User: What is the target, and where does the nanobody sit on it?

The target sequence is: MHGAIERNAELGFIETVKMDHLSWKATVYRAAVSGKAEGDMGDHTTCRLGQWYYCGDGRKYHIGKAEFAALEAPHKAVHEFGVAALEAVAEGKPAGSLLLAMEEASDALMQGLDRLVQS

The starting nanobody is: QVQLAESGGGLVQPGGSLRLSCSASGGDFYMAASGWYRQAPGKQRELVASILGYLGRNTNYADSVKGRFTISRDNVEKRVYLEMNNLKPEDTAVYYCNAEYRGDEYWGQGTQVTVSS

This is the structural model for those sequences.
Amino acid sequence: MHGAIERNAELGFIETVKMDHLSWKATVYRAAVSGKAEGDMGDHTTCRLGQWYYCGDGRKYHIGKAEFAALEAPHKAVHEFGVAALEAVAEGKPAGSLLLAMEEASDALMQGLDRLVQS
Amino acid sequence: QVQLAESGGGLVQPGGSLRLSCSASGGDFYMAASGWYRQAPGKQRELVASILGYLGRNTNYADSVKGRFTISRDNVEKRVYLEMNNLKPEDTAVYYCNAEYRGDEYWGQGTQVTVSS
Repeated sequence: MHGAIERNAELGFIETVKMDHLSWKATVYRAAVSGKAEGDMGDHTTCRLGQWYYCGDGRKYHIGKAEFAALEAPHKAVHEFGVAALEAVAEGKPAGSLLLAMEEASDALMQGLDRLVQS
Repeated sequence: QVQLAESGGGLVQPGGSLRLSCSASGGDFYMAASGWYRQAPGKQRELVASILGYLGRNTNYADSVKGRFTISRDNVEKRVYLEMNNLKPEDTAVYYCNAEYRGDEYWGQGTQVTVSS
């Protein structure tokens, strides 16, 4: 188990990346409402959570745990559905199903992060 | 290229059950929406059931199958299912799976379901 200082730092990081993804989704919704293209939104490997997961302390301390492994799919899905929604808006196509899927993937990711910190 | 393949069709007696399965291959992306349609000879293709979202919490059914059929989906394994119970002769049709990937719609080739004594 991590010491108290390390656990508190990890809890703070997890809250930070939850906020990162809320902000990321807000950008998706602003672009969808405005109809204006956003710049490079990145993917699930380029955000702070992705860096922590593939290259950082997440991988170092949690690789092999089922709760850690379970984060990848919903995290990838948030980014993929959000980007697809922006692409649909830019092409004048309906984006509602994509935004619904993004929100459900986001909920699954948030719950997965909570499960990891409780494990 | 994304491809959908149905399985689980066949001949069954009235009152029987079948479970249809649809698998997706050739794509990296999760399905935003999936569904089952059917087409009987001489009729238009009609929606049977749909499932929306990443988790599949939003489902819809044709009135003719409500309470008898259940749609489900495993978005990680890219599979869509239709559990069909209390089958009737009027359920006889070719059943088609469809799915939305990255804003585009894809269809399977269909599987025959025949409900006959």

Advisor: The target is a CZB domain-containing protein from Ferrimonas balearica, possibly just one domain of it. The site is mostly helical. It combines a nonpolar patch of alanines, Pro74, Phe81 and Leu98 with charged residues such as Glu80, Glu87, Glu104, Asp107 and, in a loop, Lys93. Numbering runs sequentially along each chain, without an antibody scheme. All structures and binding outcomes here are predictions from modeled complexes, not measurements.

User: The first trial edits the nanobody's CDR1 and CDR2 with D28S+L55Y. What happens?

Advisor: The pair is predicted to be neutral, so the starting design remains the current lead. Position 28 only grazes the target either way. Tyr55 keeps leucine's contacts with target Glu104, reaches Asp107 and Ala108, and hydrogen-bonds to Asp107 and the Ala108 backbone. However, binder Tyr54 loses target Phe81, which may offset the gain.

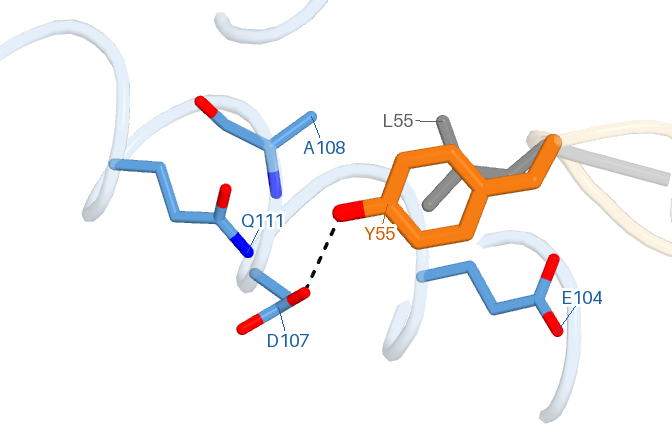
L55Y beside target Glu104, Asp107, Ala108 and Gln111, with the old side chain gray, the new one orange and target residues blue. Each close-up shows one of several predicted models, with close polar atoms joined by dashes; a bond that most other predictions lack is treated as absent in the text.

User: What about L55P?

Advisor: It is predicted to be deleterious. Leu55 rests against target Glu104 and makes a backbone hydrogen bond to it, while proline holds no lasting contact. Proline lacks an amide hydrogen and restricts the backbone, which may explain this. Binder Phe29 and Tyr30 also lose target Glu80 and Ala73, respectively.

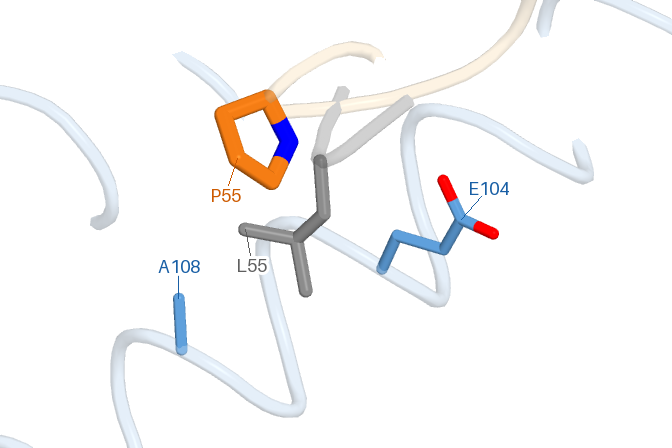
L55P with target Glu104 and Ala108.

User: How does D28S+Y54W+G103A, spanning all three CDRs, fare?

Advisor: This combination is predicted to be beneficial and becomes the current lead. Like tyrosine, Trp54 lies across the target's nonpolar patch and keeps a backbone hydrogen bond to Glu104, but it trades Ala108 for Ala73. Ala103 nestles against target Ala88, where glycine only brushed Leu98, and Ser28 stays peripheral. Better nonpolar coverage could explain the gain, though no single edit can be credited.

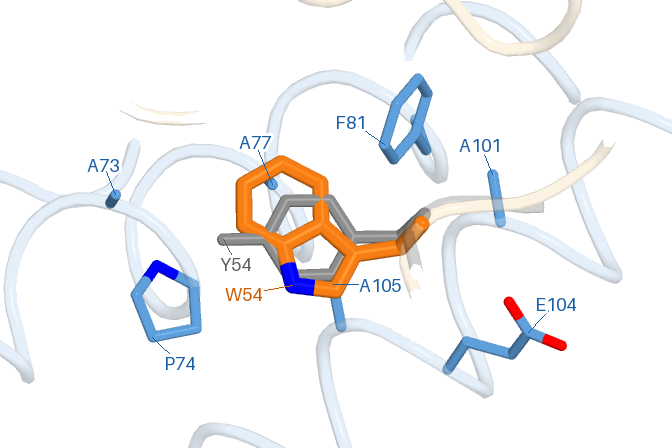
Y54W among target Ala73, Pro74, Ala77, Phe81, Ala101, Glu104 and Ala105.

User: And S28A+F29A in CDR1?

Advisor: The prediction is beneficial, and both edits join the current lead. Position 28 still skims target Lys76 and Glu80. Phe29 leaned on Glu80, which Ala29 hardly reaches, and binder Arg102 loses target Ala84. These contacts do not explain the improvement, though a phenyl ring may be an indifferent partner for a carboxylate.

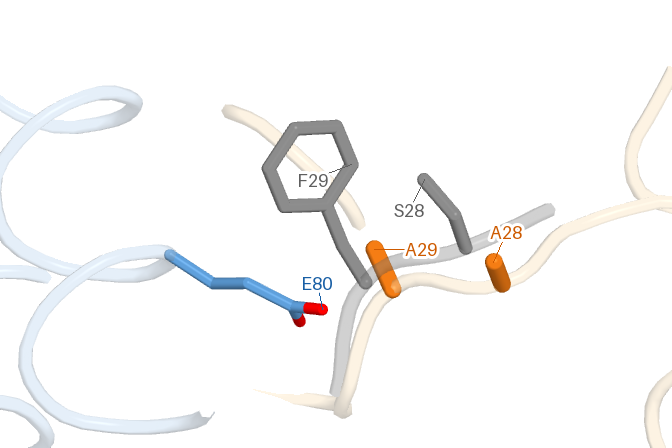
S28A+F29A near target Glu80.

User: What does A32V+L55Y do?

Advisor: It is predicted to be strongly deleterious. In CDR1, Val32 keeps alanine's contacts with target Phe81 and Leu98 and adds Ser97. Tyr55 again hydrogen-bonds to target Asp107 and Ala108, and binder Leu52 gains target Ser97. But binder Tyr30 loses a backbone hydrogen bond to target Glu80, and binder Glu100 leaves target Leu98. The branched valine may be nudging the nanobody out of position.

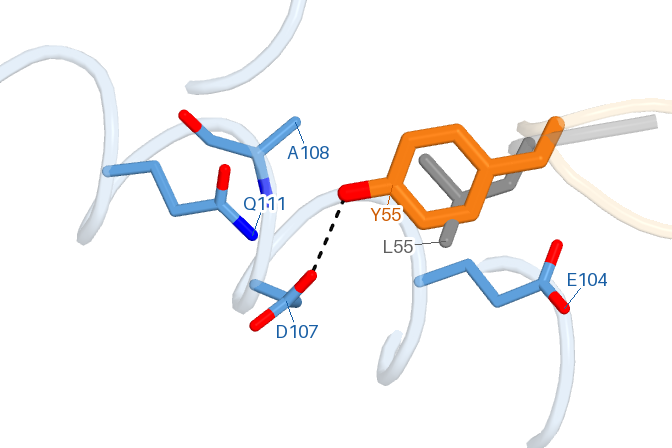
L55Y with target Glu104, Asp107, Ala108 and Gln111.

User: What about L55Y alone?

Advisor: Alone it is predicted to be beneficial, and it enters the current lead. Tyrosine preserves leucine's hold on target Glu104, extends over Asp107 and Ala108, and hydrogen-bonds to Asp107 and the Ala108 backbone. A long ring with a polar tip seems to suit this acidic stretch. The result points to A32V as the liability in the previous trial, and the earlier neutral outcome suggests that Tyr55's value depends on the surrounding sequence.

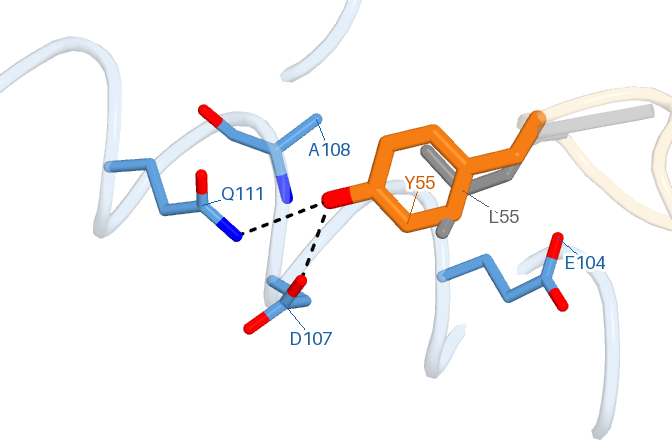
L55Y alongside target Glu104, Asp107, Ala108 and Gln111.

User: How does A29F+A32G+A103G turn out?

Advisor: The set is predicted to be strongly deleterious, with no reliable placement of the nanobody. In the current lead, Ala32 meets target Phe81 and Leu98, while Ala103 touches target Ala88 and makes a backbone hydrogen bond to Lys93. Glycines remove those methyl groups and may loosen both loops, but the bulk restored at position 29 could also contribute.

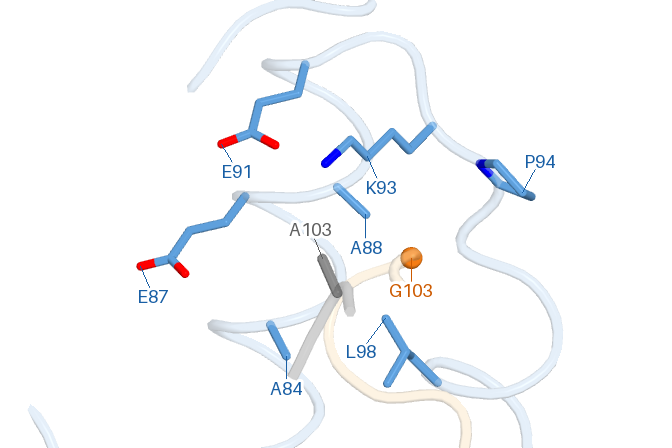
A103G near target Ala84, Glu87, Ala88, Glu91, Lys93 and Leu98.

User: And W54Y+Y55T in CDR2?

Advisor: A strongly deleterious effect is predicted. Tyr54 swaps target Ala73 for Ala101. Thr55 adds a hydrogen bond to target Glu104 but no longer reaches Asp107 or Ala108. Both side chains shrink, so reduced coverage is a plausible cause, though their shares cannot be separated here.

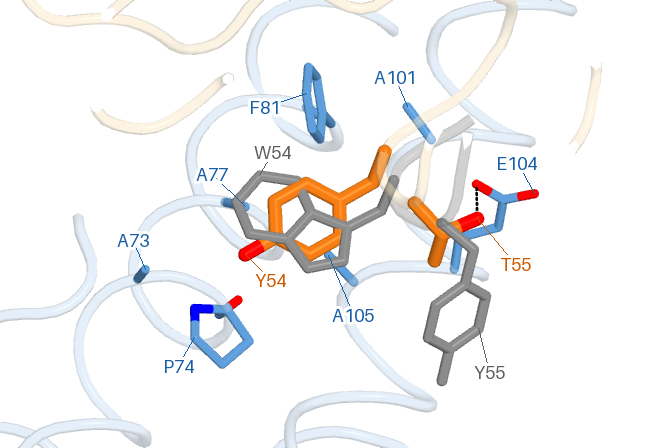
W54Y+Y55T with target Ala73, Pro74, Ala77, Phe81, Ala101, Glu104 and Ala105.

User: What comes of Y55D+R102F?

Advisor: These edits are predicted to be strongly deleterious, leaving the binding arrangement uncertain. Asp55 would put a negative charge near target Glu104 and Asp107, where tyrosine made hydrogen bonds. In CDR3, Phe102 cannot replace arginine's salt bridge to target Glu87. Either mismatch could be responsible.

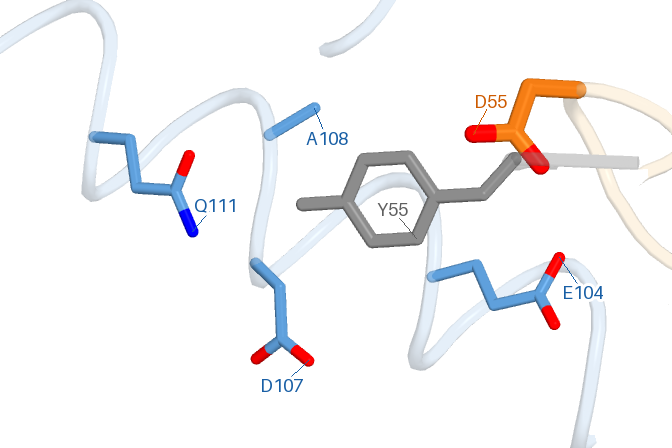
Y55D with target Glu104, Asp107, Ala108 and Gln111.

User: What about G53L in CDR2?

Advisor: It is predicted to be strongly deleterious, and no trustworthy complex emerges. Gly53 lies just within reach of target Leu100, Ala101 and Glu104. There may be no room for leucine, or the loop may need a backbone shape that glycine adopts more easily.

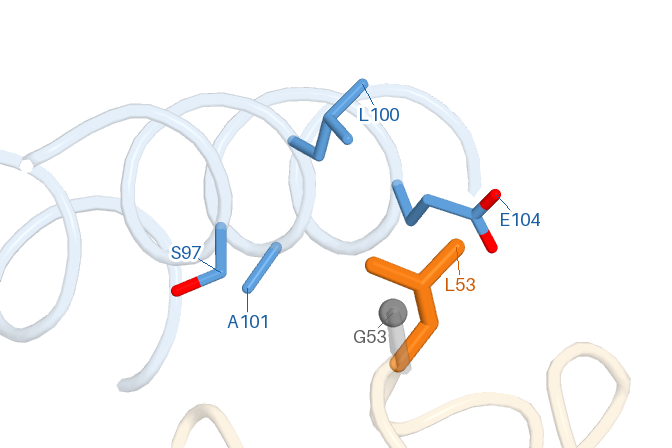
G53L near target Ser97, Leu100, Ala101 and Glu104.

User: How does W54F fare?

Advisor: The outcome is predicted to be strongly deleterious. Phenylalanine keeps tryptophan's nonpolar contacts and backbone hydrogen bond, but no longer lies against target Glu104. Next door, binder Tyr55 loses its contact with target Asp107 and its hydrogen bonds to Asp107 and Ala108. The larger indole may help position its neighbor as well as cover the patch.

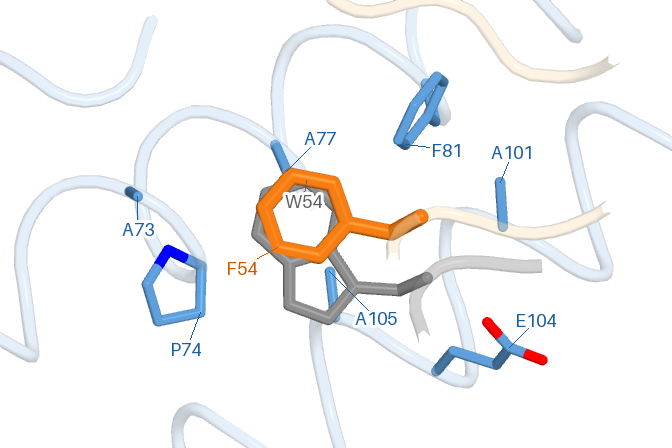
W54F among target Ala73, Pro74, Ala77, Phe81, Ala101, Glu104 and Ala105.

User: And Y30F+Y55S+E100I?

Advisor: Together they are predicted to be strongly deleterious, with no dependable binding mode. In CDR1, Tyr30 covers target Ala73, Lys76, Ala77 and Phe81, and phenylalanine removes its hydroxyl. Ser55 is probably too short to reach target Asp107. In CDR3, isoleucine cannot replace the Glu100 side chain as a hydrogen-bond partner for target Ser97. The damage cannot be assigned to one edit.

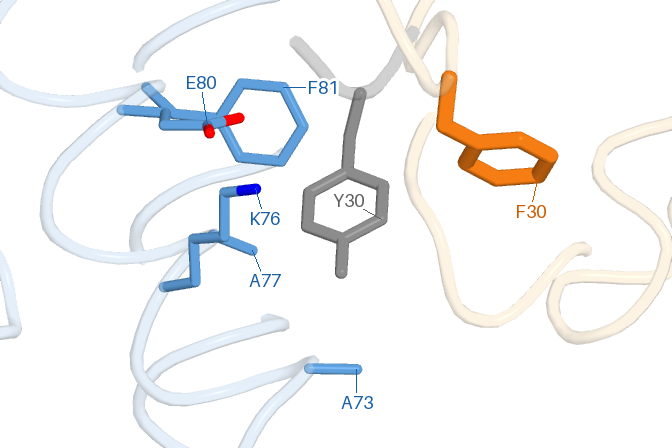
Y30F, with the variant laid onto the earlier design's pose, beside target Ala73, Lys76, Ala77, Glu80 and Phe81.

User: What does W54Y do alone?

Advisor: It is predicted to be strongly deleterious. Tyrosine gains target Ala101 and Ala108 but gives up Ala73. Binder Tyr30 also loses Ala73, and binder Tyr55 no longer rests against target Asp107. As with phenylalanine, the smaller ring disturbs neighboring contacts, suggesting that tryptophan's shape matters beyond simply being aromatic.

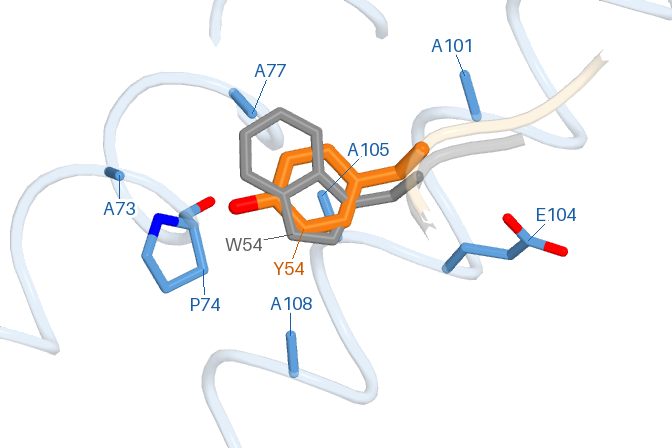
W54Y with target Ala73, Pro74, Ala77, Ala101, Glu104, Ala105 and Ala108.

User: How about Y30D+L52Y+E100Y?

Advisor: The prediction is strongly deleterious, and the nanobody cannot be placed with confidence. Asp30 would replace a ring on the nonpolar patch with a charge near target Glu80. Tyr52 adds bulk in CDR2, where leucine grazed target Ser97 and Leu100. Tyr100 replaces the glutamate that engaged target Ser97 and Leu98. Repulsion and crowding are both possible causes.

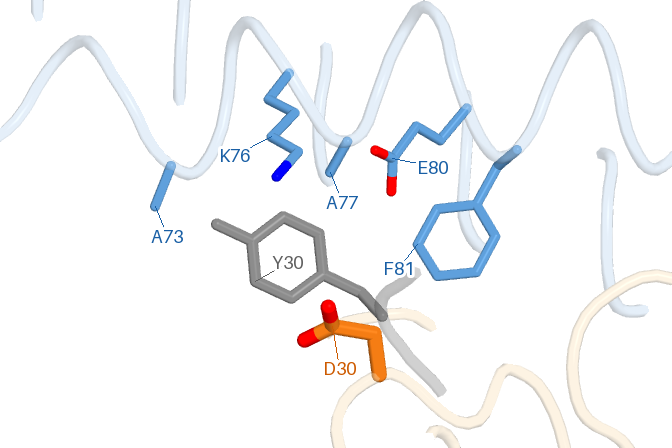
Y30D near target Ala73, Lys76, Ala77, Glu80 and Phe81.

User: What happens with Y30I+Y55T+N58P?

Advisor: This set is predicted to be strongly deleterious and yields no credible docking position. It removes the rings that contact the target around Phe81 and Asp107. Asn58 only brushes target Leu100, but proline there could distort CDR2. Any of these changes might account for the result.

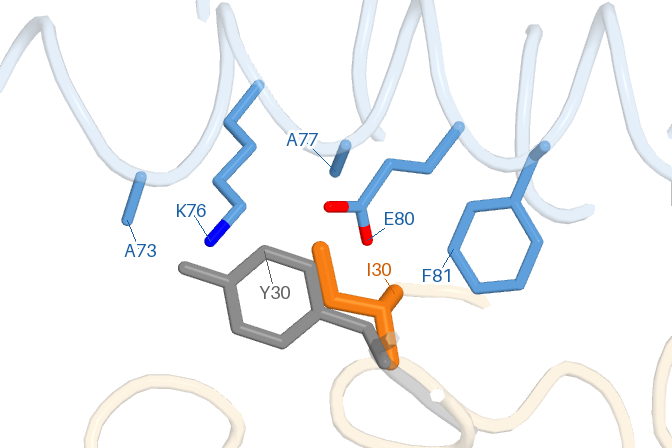
Y30I with target Ala73, Lys76, Ala77, Glu80 and Phe81.

User: And Y30H?

Advisor: Histidine here is predicted to be deleterious. It retains target Lys76, Ala77 and Phe81 and the backbone hydrogen bond to Glu80, and adds another hydrogen bond to Glu80, but it loses Ala73. The new bond apparently does not compensate for a smaller, more polar ring on this largely nonpolar surface.

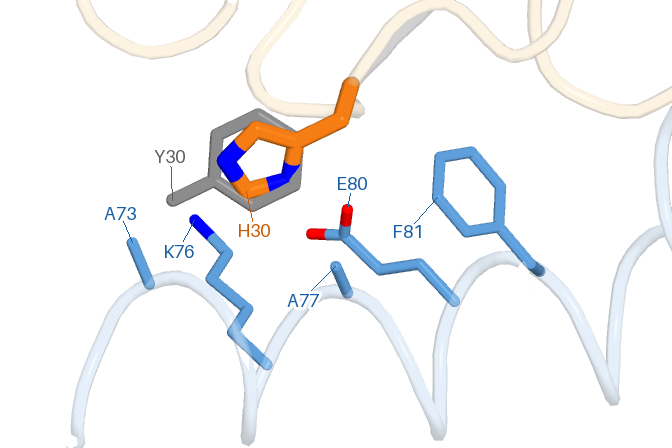
Y30H beside target Ala73, Lys76, Ala77, Glu80 and Phe81.

User: How does Y30F+A32V+Y55F do?

Advisor: It is predicted to be strongly deleterious, with the complex too uncertain to read new contacts from. Both tyrosines lose their hydroxyls, likely costing position 55 its hydrogen bonds to target Asp107 and Ala108. Valine again adds bulk beside target Phe81 and Leu98. Its earlier showing makes it a suspect, though it is not isolated here.

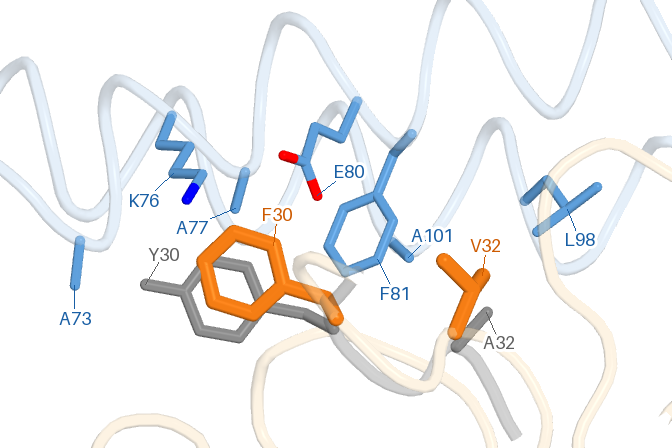
Y30F+A32V with target Ala73, Lys76, Ala77, Glu80, Phe81, Leu98 and Ala101.

User: What about Y55F alone?

Advisor: That edit is predicted to be deleterious. Phenylalanine still lies along target Glu104, Asp107 and Ala108 and keeps the backbone hydrogen bond to Glu104, but the hydrogen bonds to Asp107 and the Ala108 backbone disappear. Since only the hydroxyl is removed, those bonds probably supply part of tyrosine's value.

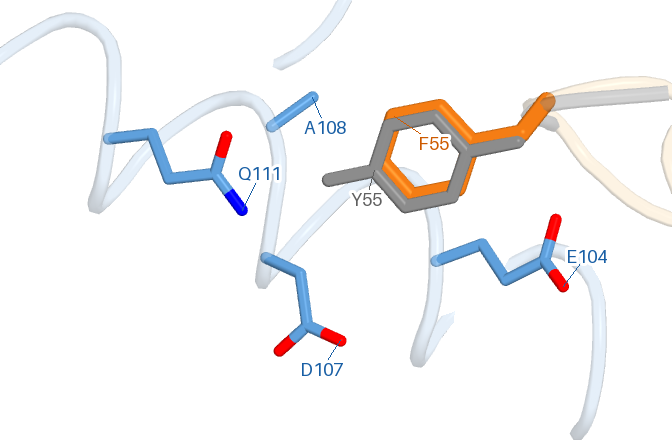
Y55F with target Glu104, Asp107, Ala108 and Gln111.

User: Which design is best overall?

Advisor: It is the current lead, carrying D28A+F29A+Y54W+L55Y+G103A. It is predicted to bind far better than the starting design, and its interface is modeled with confidence.

Its sequence is: QVQLAESGGGLVQPGGSLRLSCSASGGAAYMAASGWYRQAPGKQRELVASILGWYGRNTNYADSVKGRFTISRDNVEKRVYLEMNNLKPEDTAVYYCNAEYRADEYWGQGTQVTVSS

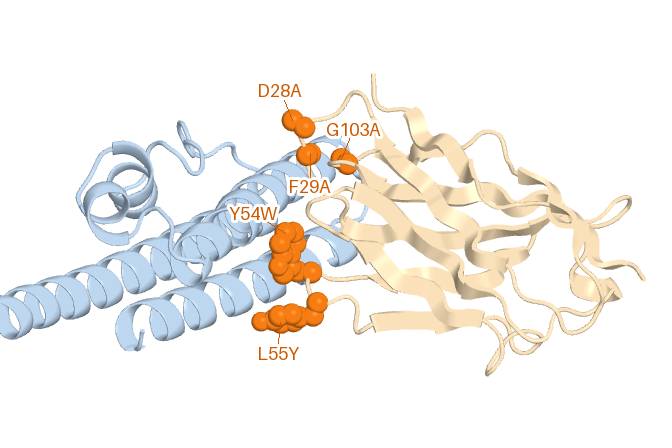
The whole final complex, with the target pale blue, the binder pale orange and side chains that differ from the start as orange spheres.

User: What does this target want from a binder?

Advisor: The predictions favor large aromatic side chains over the target's alanine-rich helical surface. Binder Trp54 covers the patch around target Pro74, Ala77 and Phe81, with Tyr30 sharing it. Binder Tyr55 needs both its reach and its hydroxyl to engage target Asp107 and the Ala108 backbone.

Around those rings, the predictions favor small residues: glycine at binder position 53 and alanine at 32, with alanines at 28, 29 and 103 supported only in combination. In CDR3, the best design keeps Glu100 hydrogen-bonded to target Ser97, Arg102 paired with target Glu87, and Asp104 paired with target Lys93, despite the like charge of target Glu91 nearby. None of these is tested alone.

The predictions disfavor smaller rings at binder position 54, histidine at 30, proline or phenylalanine at 55, and added bulk at 32 or 53. Acidic side chains facing target Glu80, Glu104 or Asp107 also look best avoided, although that evidence comes only from combined edits.